# Side-chain swaps in an antibody Fv modelled against a MarR-type protein

Target, an HTH MarR-type domain-containing protein from Actinomycetes: MVQAEDAPLGYLLYRVGAALRPEVAAMLRPLGLTLPEFVCLRMLSMSPGLSSAELSRNAGVTPQAMNAVLRKLEDTGAVARPASASSGRALPATLTGPGRALLKRAEGAVRIADGRILAKLSAPQQREFKRMLDKLGSD

Starting antibody Fv: VH: EVQLQESGPGLVKPSETLSLTCTVSGFSISSYAISWVRQPPGKGLEWLGVMLGSGYTFYNSVFKSRLTISKDNSKNQVSLKLSSVTAADTAVYYCARNDSTHDAFAYWGQGTLVTVSS VL: DIVLTQSPDSLAVSLGERATINCRASESLYVNGLEQLHWFQQKPGQPPKLLIYRASNRASGIPDRFSGSGSRTDFTLTISSLQAEDVAVYYCHQWKSESSTFGGGTKVEIK

This is the structural model for those sequences.
Amino acid sequence: MVQAEDAPLGYLLYRVGAALRPEVAAMLRPLGLTLPEFVCLRMLSMSPGLSSAELSRNAGVTPQAMNAVLRKLEDTGAVARPASASSGRALPATLTGPGRALLKRAEGAVRIADGRILAKLSAPQQREFKRMLDKLGSD
Amino acid sequence: EVQLQESGPGLVKPSETLSLTCTVSGFSISSYAISWVRQPPGKGLEWLGVMLGSGYTFYNSVFKSRLTISKDNSKNQVSLKLSSVTAADTAVYYCARNDSTHDAFAYWGQGTLVTVSS
Amino acid sequence: DIVLTQSPDSLAVSLGERATINCRASESLYVNGLEQLHWFQQKPGQPPKLLIYRASNRASGIPDRFSGSGSRTDFTLTISSLQAEDVAVYYCHQWKSESSTFGGGTKVEIK
């Protein structure tokens, strides 16, 4: 067996991600959401008005894939792009009332999936682990 | 043009199930959230629940145990079922569309009165 | 569930005078930079009609005499010069999270 301290960081993160993604996908399926769609809703909640280019970079997908995500969410009523009356141009994407409701439910489902992966760690270890991941991922 | 039309029996007996259908035209129910809202005679508006274009539903917690909202995409219809009705469920029932531009109920059906009486 | 409390329950105003309707929310309606509070007008035998969305924006076709203001928990609908056709019941409405709710309504009449 390869010891954790000898394994490349990318391999360790890949293994955790490979375990986590199916759990998240399974918990999101009853809500009619994919993982990229959930990420999009969450990012719009935290930073309203992000462009499709900004969203795609943060979600790790192509701009074309993110445009499809936004169209799907818009078509289901979860996301809106209000028009500016003065210019006729669409304003940046925002969550609708239904979209905010869906996101809240999805966040609860994702917490359950996260909990399944994190169950091997104590509560203090889980908090520290998330803090370290956030620090490493920050610009 | 966007239109919503409620239909169903105007009279329902106590303890039975109230069933209504919202038929829409000018848009697809797969692309918009549709809510049911009711108004008892002489009283205020009460939101019952919503069907998202994806098919996912949210219900008012007061009615959740008795309420089912469903859809038929091929008929462009959203349906409401409220079980175990009493006289308190007598109301005008509306379907309404959340408008992505306004993020508000911009479009309403004309409403249908349902009376619960023996 | 978020409770919306409207005041007054009814209001009689002379033609051409100002009518003011208040809506208080049990928690802040400020979400993602926007106030998630809307106003509706309902005349007898008709469905509600959207007047004001996101606290202060007039819906299409709504006369300038209707305006909305306020933020967080305290909101106001103002009719600057009441007309005969403005006799109706007015409702505030919110959809911040999972549940949507309406205020109890304010009946506006000509004095």

The Fv initially sat against the target's helical stretch from Thr96 to Arg105, with further contacts near Leu31, Ser45, Asp75 and Ala80. Heavy- and light-chain residues are prefixed H: and L: and numbered sequentially along each chain; unprefixed residues are the target's. All structures and binding effects described here were computed, not measured. Each design made one swap in the baseline, the best design up to that point.

## 1. L:p.Gln36Leu

L:Gln36, in CDR-L1, lay against Arg100 and hydrogen-bonded to it. With leucine in its place, predicted affinity was essentially unchanged, and the starting Fv remained the baseline. Leucine still touched the arginine but could not form the bond, while L:Ser97 gained one to Lys104. The glutamine's bond was apparently either worth little or offset elsewhere.

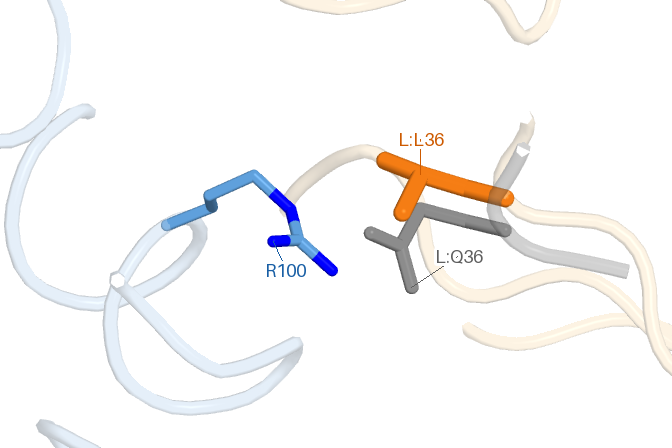
L:p.Gln36Leu beside Arg100, with the old side chain in gray, the new one in orange and target residues in blue. Each close-up shows one of several predicted models, with close polar atoms joined by dashes; the text goes by what most predictions agree on, which may be fewer bonds.

## 2. H:p.Tyr56Lys

In CDR-H2, H:Tyr56 rested on Pro30 and Leu31 and hydrogen-bonded to Arg105. Predicted affinity fell sharply on the swap to lysine. The complex could not be modelled reliably, so no new contacts could be assigned. Plausibly, a flexible, positively charged chain replaced the broad ring poorly and was repelled by Arg105.

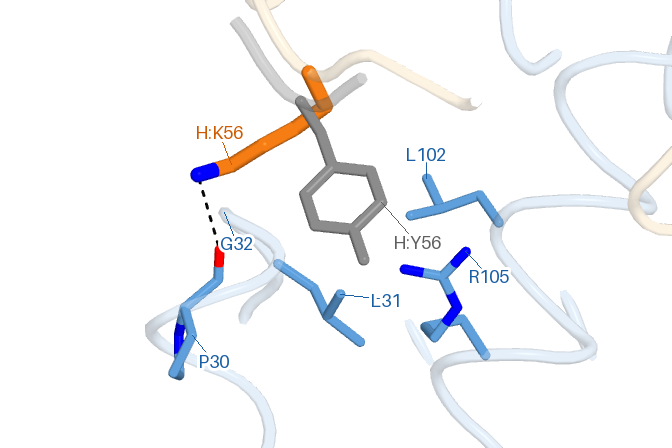
H:p.Tyr56Lys with Pro30, Leu31, Leu102 and Arg105.

## 3. H:p.Thr101Ser

H:Thr101, in CDR-H3, only grazed Pro82 and Ala83 in a target loop. Serine, which lacks its methyl group, produced a large rise in predicted affinity, and this design became the baseline.

H:Ser101 settled against Pro82, and L:Asn32 gained a hydrogen bond to Arg100, although some packing was lost, including that of H:Ser100 on Ala80. Removing the branch may have let the loops fit more closely and shifted the wider interface.

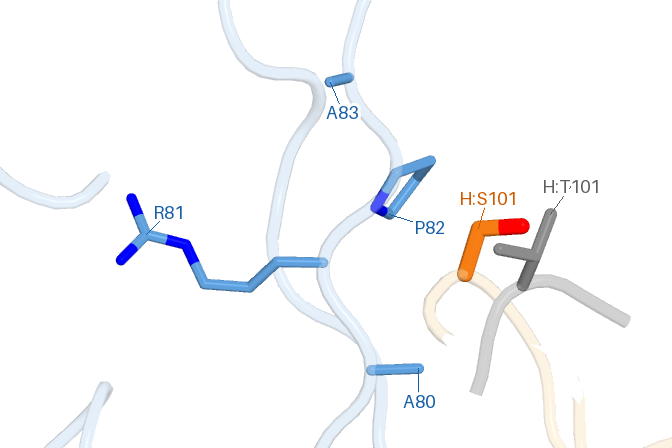
H:p.Thr101Ser beside the loop from Ala80 to Ala83.

## 4. H:p.Ser101Gln

The newly installed H:Ser101, lying on Pro82, was next exchanged for glutamine. Predicted affinity dropped steeply, so serine was retained. Glutamine also reached Pro82, but the L:Asn32 bond to Arg100 and the backbone bond from H:Tyr32 to Asp75 disappeared. The longer side chain probably needed room that could be found only by moving the Fv.

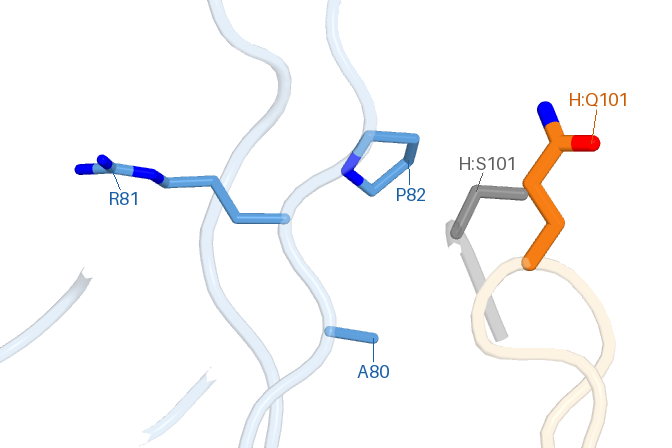
H:p.Ser101Gln with Ala80, Arg81 and Pro82.

## 5. H:p.Tyr32Phe

H:Tyr32, in CDR-H1, met Asp75 through a hydrogen bond between their backbones. Phenylalanine left predicted affinity about level and was not adopted. The bond persisted, as expected for a contact that made no use of the tyrosine hydroxyl.

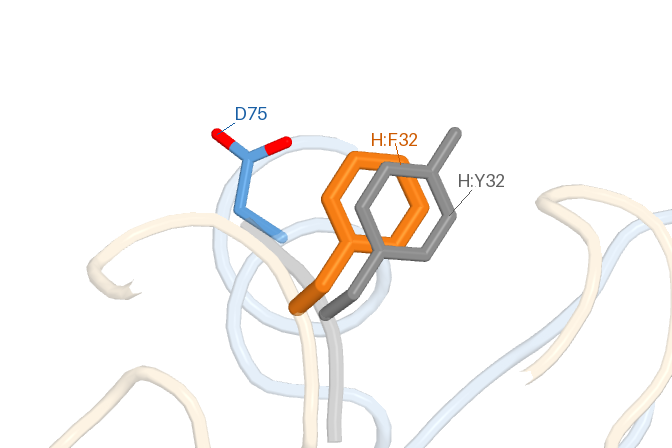
H:p.Tyr32Phe next to Asp75.

## 6. L:p.Gln36Glu

L:Gln36, still packed against and hydrogen-bonded to Arg100, was this time swapped for glutamate. Predicted affinity rose, and the glutamate joined H:Ser101 in the baseline.

L:Glu36 kept the packing and formed a salt bridge with Arg100. Elsewhere, L:Arg54 gained hydrogen bonds to Thr94 and the Leu95 backbone, and H:Ser100 made a backbone bond with Arg81. Because glutamate resembles glutamine in shape, and neutral leucine had brought no benefit, the negative charge was the likely source of the gain.

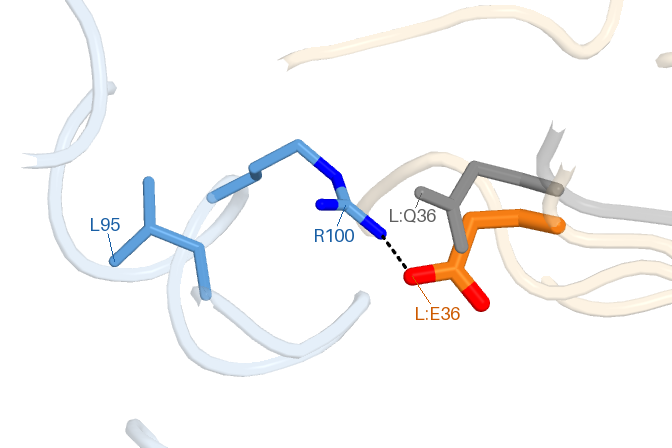
L:p.Gln36Glu with Leu95 and Arg100.

## 7. H:p.Tyr56His

By this stage H:Tyr56 lay across Leu31 and Leu102, with its hydrogen bond to Arg105 intact. Histidine brought a large fall in predicted affinity. It touched both leucines and bonded to the Leu31 backbone, but its side chain made no bond to Arg105. The salt bridge from L:Glu98 to that arginine also broke, and a new bond from the H:Thr57 backbone evidently did not compensate. Like the lysine swap, this suggested a need for tyrosine's large ring and far-reaching hydroxyl.

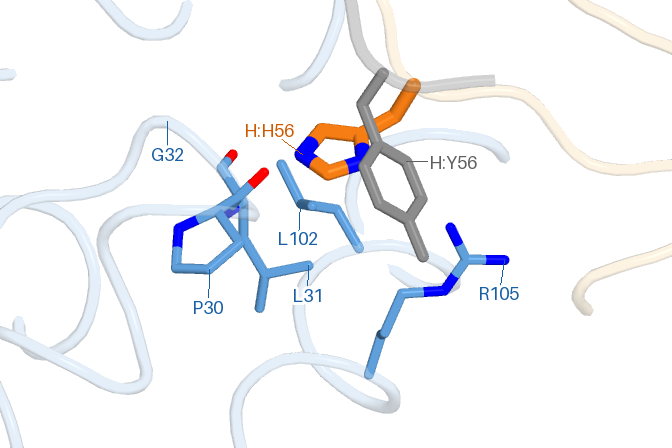
H:p.Tyr56His with Pro30, Leu31, Leu102 and Arg105.

## 8. H:p.Ser100Thr

H:Ser100, in CDR-H3, shared a backbone hydrogen bond with Arg81. Swapping it for threonine made no appreciable difference to predicted affinity, and the baseline stood. The bond survived, presumably because it depended little on the side chain. H:Asp103 lost its salt bridge to Arg100 at no evident net cost.

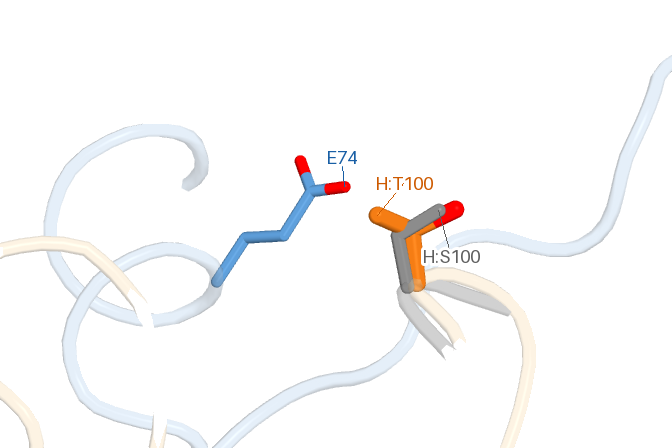
H:p.Ser100Thr shown with Glu74.

## 9. L:p.Ser97Phe

L:Ser97, in CDR-L3, made only glancing contact with Gly97, Pro98, Arg100 and Ala101. Predicted affinity held steady with phenylalanine, which was not carried forward. The ring packed on Arg100, but that arginine lost its salt bridge to H:Asp103 and its bond to the L:Trp95 backbone, and lay near the like-charged L:Arg54. Added packing and lost polar contacts may have cancelled.

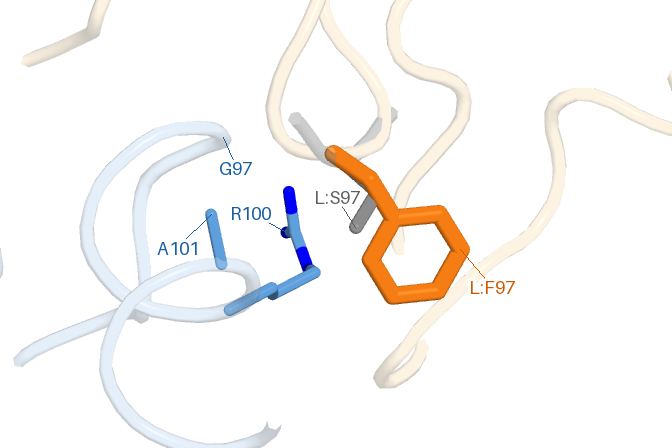
L:p.Ser97Phe with Gly97, Arg100 and Ala101.

## 10. H:p.Ser31Gln

H:Ser31, in CDR-H1, leaned on Asp75. Lengthening it to glutamine neither raised nor lowered predicted affinity noticeably, so serine stayed. Glutamine made the same contact and nothing more, suggesting that this position had room to spare but little to offer a longer polar chain.

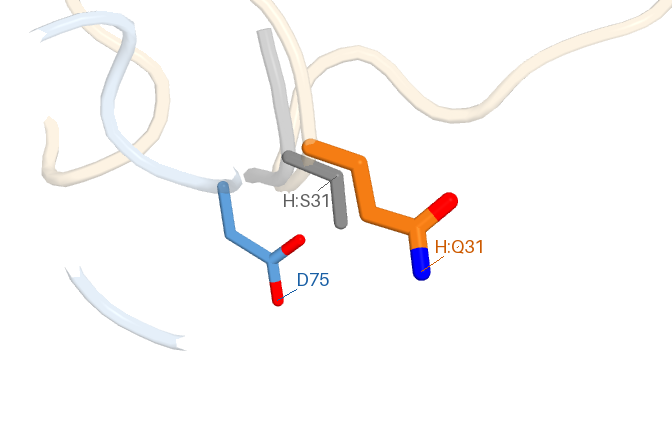
H:p.Ser31Gln next to Asp75.

## 11. L:p.Val31Leu

L:Val31, in CDR-L1, packed against Arg100. When it became leucine, predicted affinity fell a long way. Leucine still touched Arg100, but neighbouring L:Asn32 lost its hydrogen bonds to that arginine and to the Ser45 backbone, meeting Pro48 instead. L:Glu36 also ceased to pack on Arg100. Even this modest increase in size seemed to displace the residues surrounding the arginine.

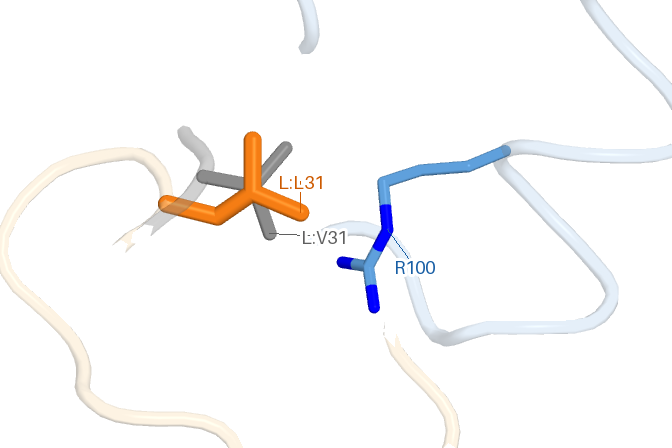
L:p.Val31Leu against Arg100.

## 12. L:p.Leu34Glu

Further along CDR-L1, L:Leu34 rested on Thr94. The swap to glutamate lowered predicted affinity. The new side chain scarcely reached Thr94 and formed no salt bridge with Arg100. It probably gave up useful nonpolar contact while bringing in a charge that had no partner.

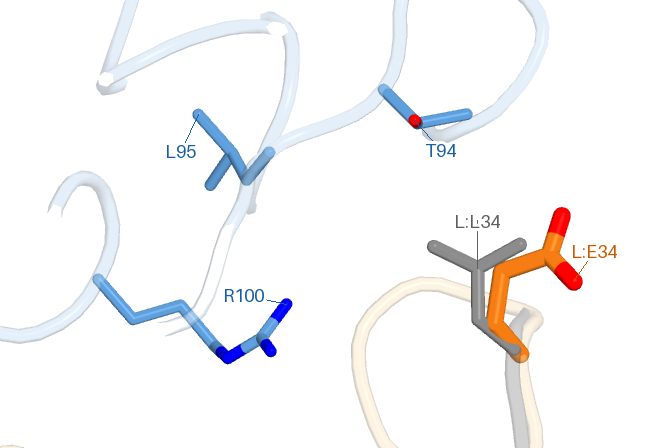
L:p.Leu34Glu with Thr94, Leu95 and Arg100.

## 13. H:p.Phe58Trp

H:Phe58, in CDR-H2, covered Ala101, Leu102 and Arg105 on the face of the helix. Tryptophan caused a marked fall in predicted affinity. Its larger ring kept Ala101 and Arg105 but exchanged Leu102 for Pro98, while H:Leu52 moved the opposite way and L:Glu98 lost contact with Ala101. The extra bulk appeared to rearrange a patch that had already fitted well.

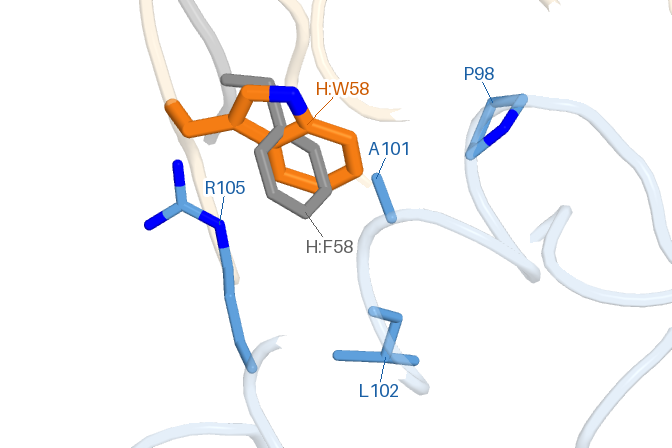
H:p.Phe58Trp with Pro98, Ala101, Leu102 and Arg105.

## 14. L:p.Val31Tyr

L:Val31, lying against Arg100, was also swapped for tyrosine. Predicted affinity was much lower than the baseline's. Tyrosine kept the packing and added a hydrogen bond to Ser45, yet L:Asn32 lost its bond to Arg100, and L:Arg54 let go of Thr94 and Leu95. Both larger residues tried here had thus broken the asparagine's link to the arginine, pointing to a space best filled by compact valine.

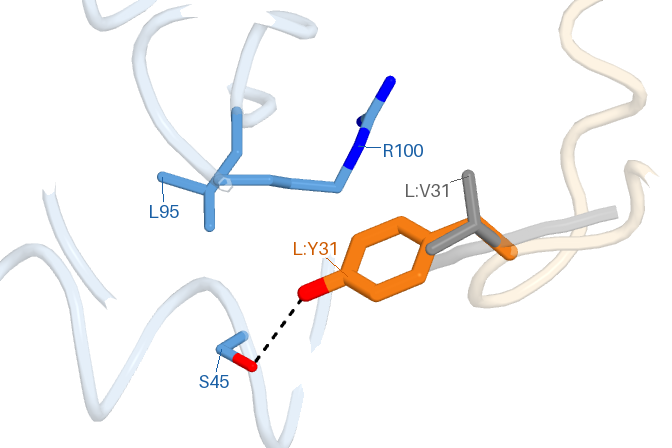
L:p.Val31Tyr with Ser45, Leu95 and Arg100.

## 15. L:p.Asn32Leu

L:Asn32 linked the Ser45 backbone and Arg100 through hydrogen bonds. Predicted affinity declined when leucine took its place. Leucine packed on Ser45, Pro48 and Arg100 but could not reproduce the bonds, and L:Arg54 lost its bond to the Leu95 backbone. Nonpolar contact of similar bulk was apparently a poor exchange for the amide.

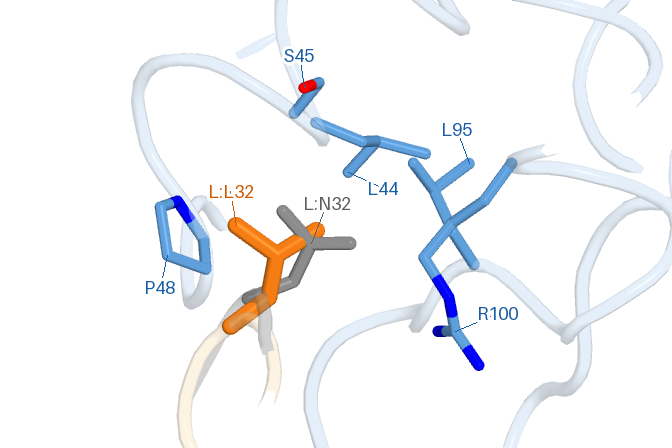
L:p.Asn32Leu with Ser45, Pro48 and Arg100.

## 16. H:p.Phe58Tyr

This swap added a hydroxyl to H:Phe58, the ring lying over Ala101, Leu102 and Arg105. Predicted affinity fell heavily. No trustworthy arrangement of the complex emerged, so contacts could not explain the loss. Taken with the tryptophan result, it suggested little room for anything larger or more polar than phenylalanine.

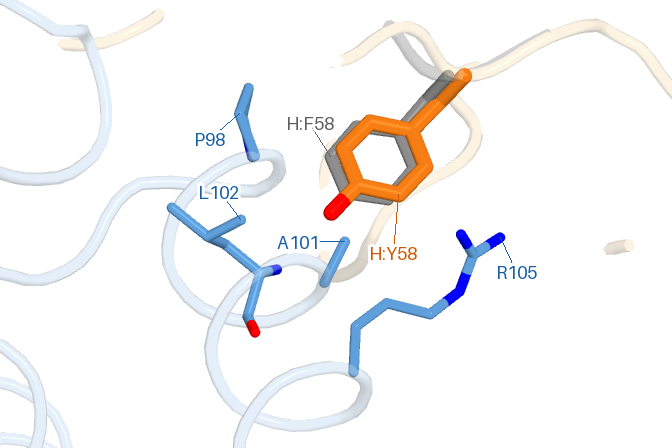
H:p.Phe58Tyr laid onto the baseline's pose, with Pro98, Ala101, Leu102 and Arg105.

## 17. H:p.Ser101Asp

H:Ser101, packed on Pro82, was replaced with aspartate. The result was a fall in predicted affinity. Aspartate kept the Pro82 contact and bonded to the Ala83 backbone, while L:Arg54 lost its bond to Leu95. The new bond may not have repaid the cost of fitting a larger, charged group against the loop. Threonine, glutamine and aspartate, all bulkier than serine, had each fared worse here.

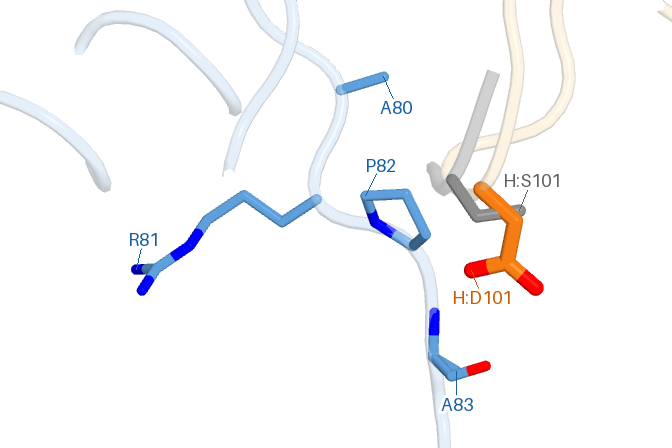
H:p.Ser101Asp beside the loop from Ala80 to Ala83.

## The resulting Fv and what the target favored

Design 6 was the best overall. It carried H:p.Thr101Ser and L:p.Gln36Glu, had a confidently modelled interface, and showed far higher predicted affinity than the starting Fv.

Final sequence: VH: EVQLQESGPGLVKPSETLSLTCTVSGFSISSYAISWVRQPPGKGLEWLGVMLGSGYTFYNSVFKSRLTISKDNSKNQVSLKLSSVTAADTAVYYCARNDSSHDAFAYWGQGTLVTVSS VL: DIVLTQSPDSLAVSLGERATINCRASESLYVNGLEELHWFQQKPGQPPKLLIYRASNRASGIPDRFSGSGSRTDFTLTISSLQAEDVAVYYCHQWKSESSTFGGGTKVEIK

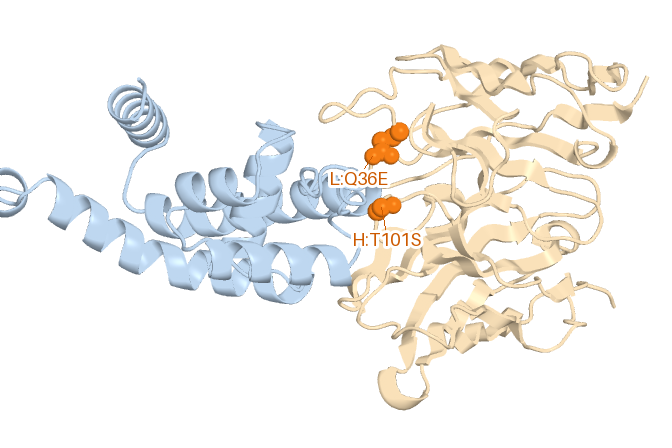
The final complex, with the target in pale blue, the Fv in pale orange and the side chains that differ from the start as orange spheres.

The predictions favored a closely fitted surround for Arg100: a negative charge at L:36, compact valine at L:31 and a hydrogen-bonding amide at L:32. Nearby, L:34 was better nonpolar than acidic against Thr94. On the patch formed by Leu31, Ala101, Leu102 and Arg105, they favored tyrosine at H:56 and phenylalanine at H:58, while the Pro82 loop was best met by small, unbranched serine at H:101. L:Trp95, L:Glu98 and H:Asp103 also held the helix in the model but were never swapped. H:31, H:32, H:100 and L:97 each tolerated the swap tried, without benefit.

The changes to avoid, by these predictions, were added bulk at L:31, H:58 or H:101, lysine or histidine at H:56, and loss of the amide at L:32. A new contact was generally a poor bargain when it disturbed the existing bonds to Arg100 or Arg105.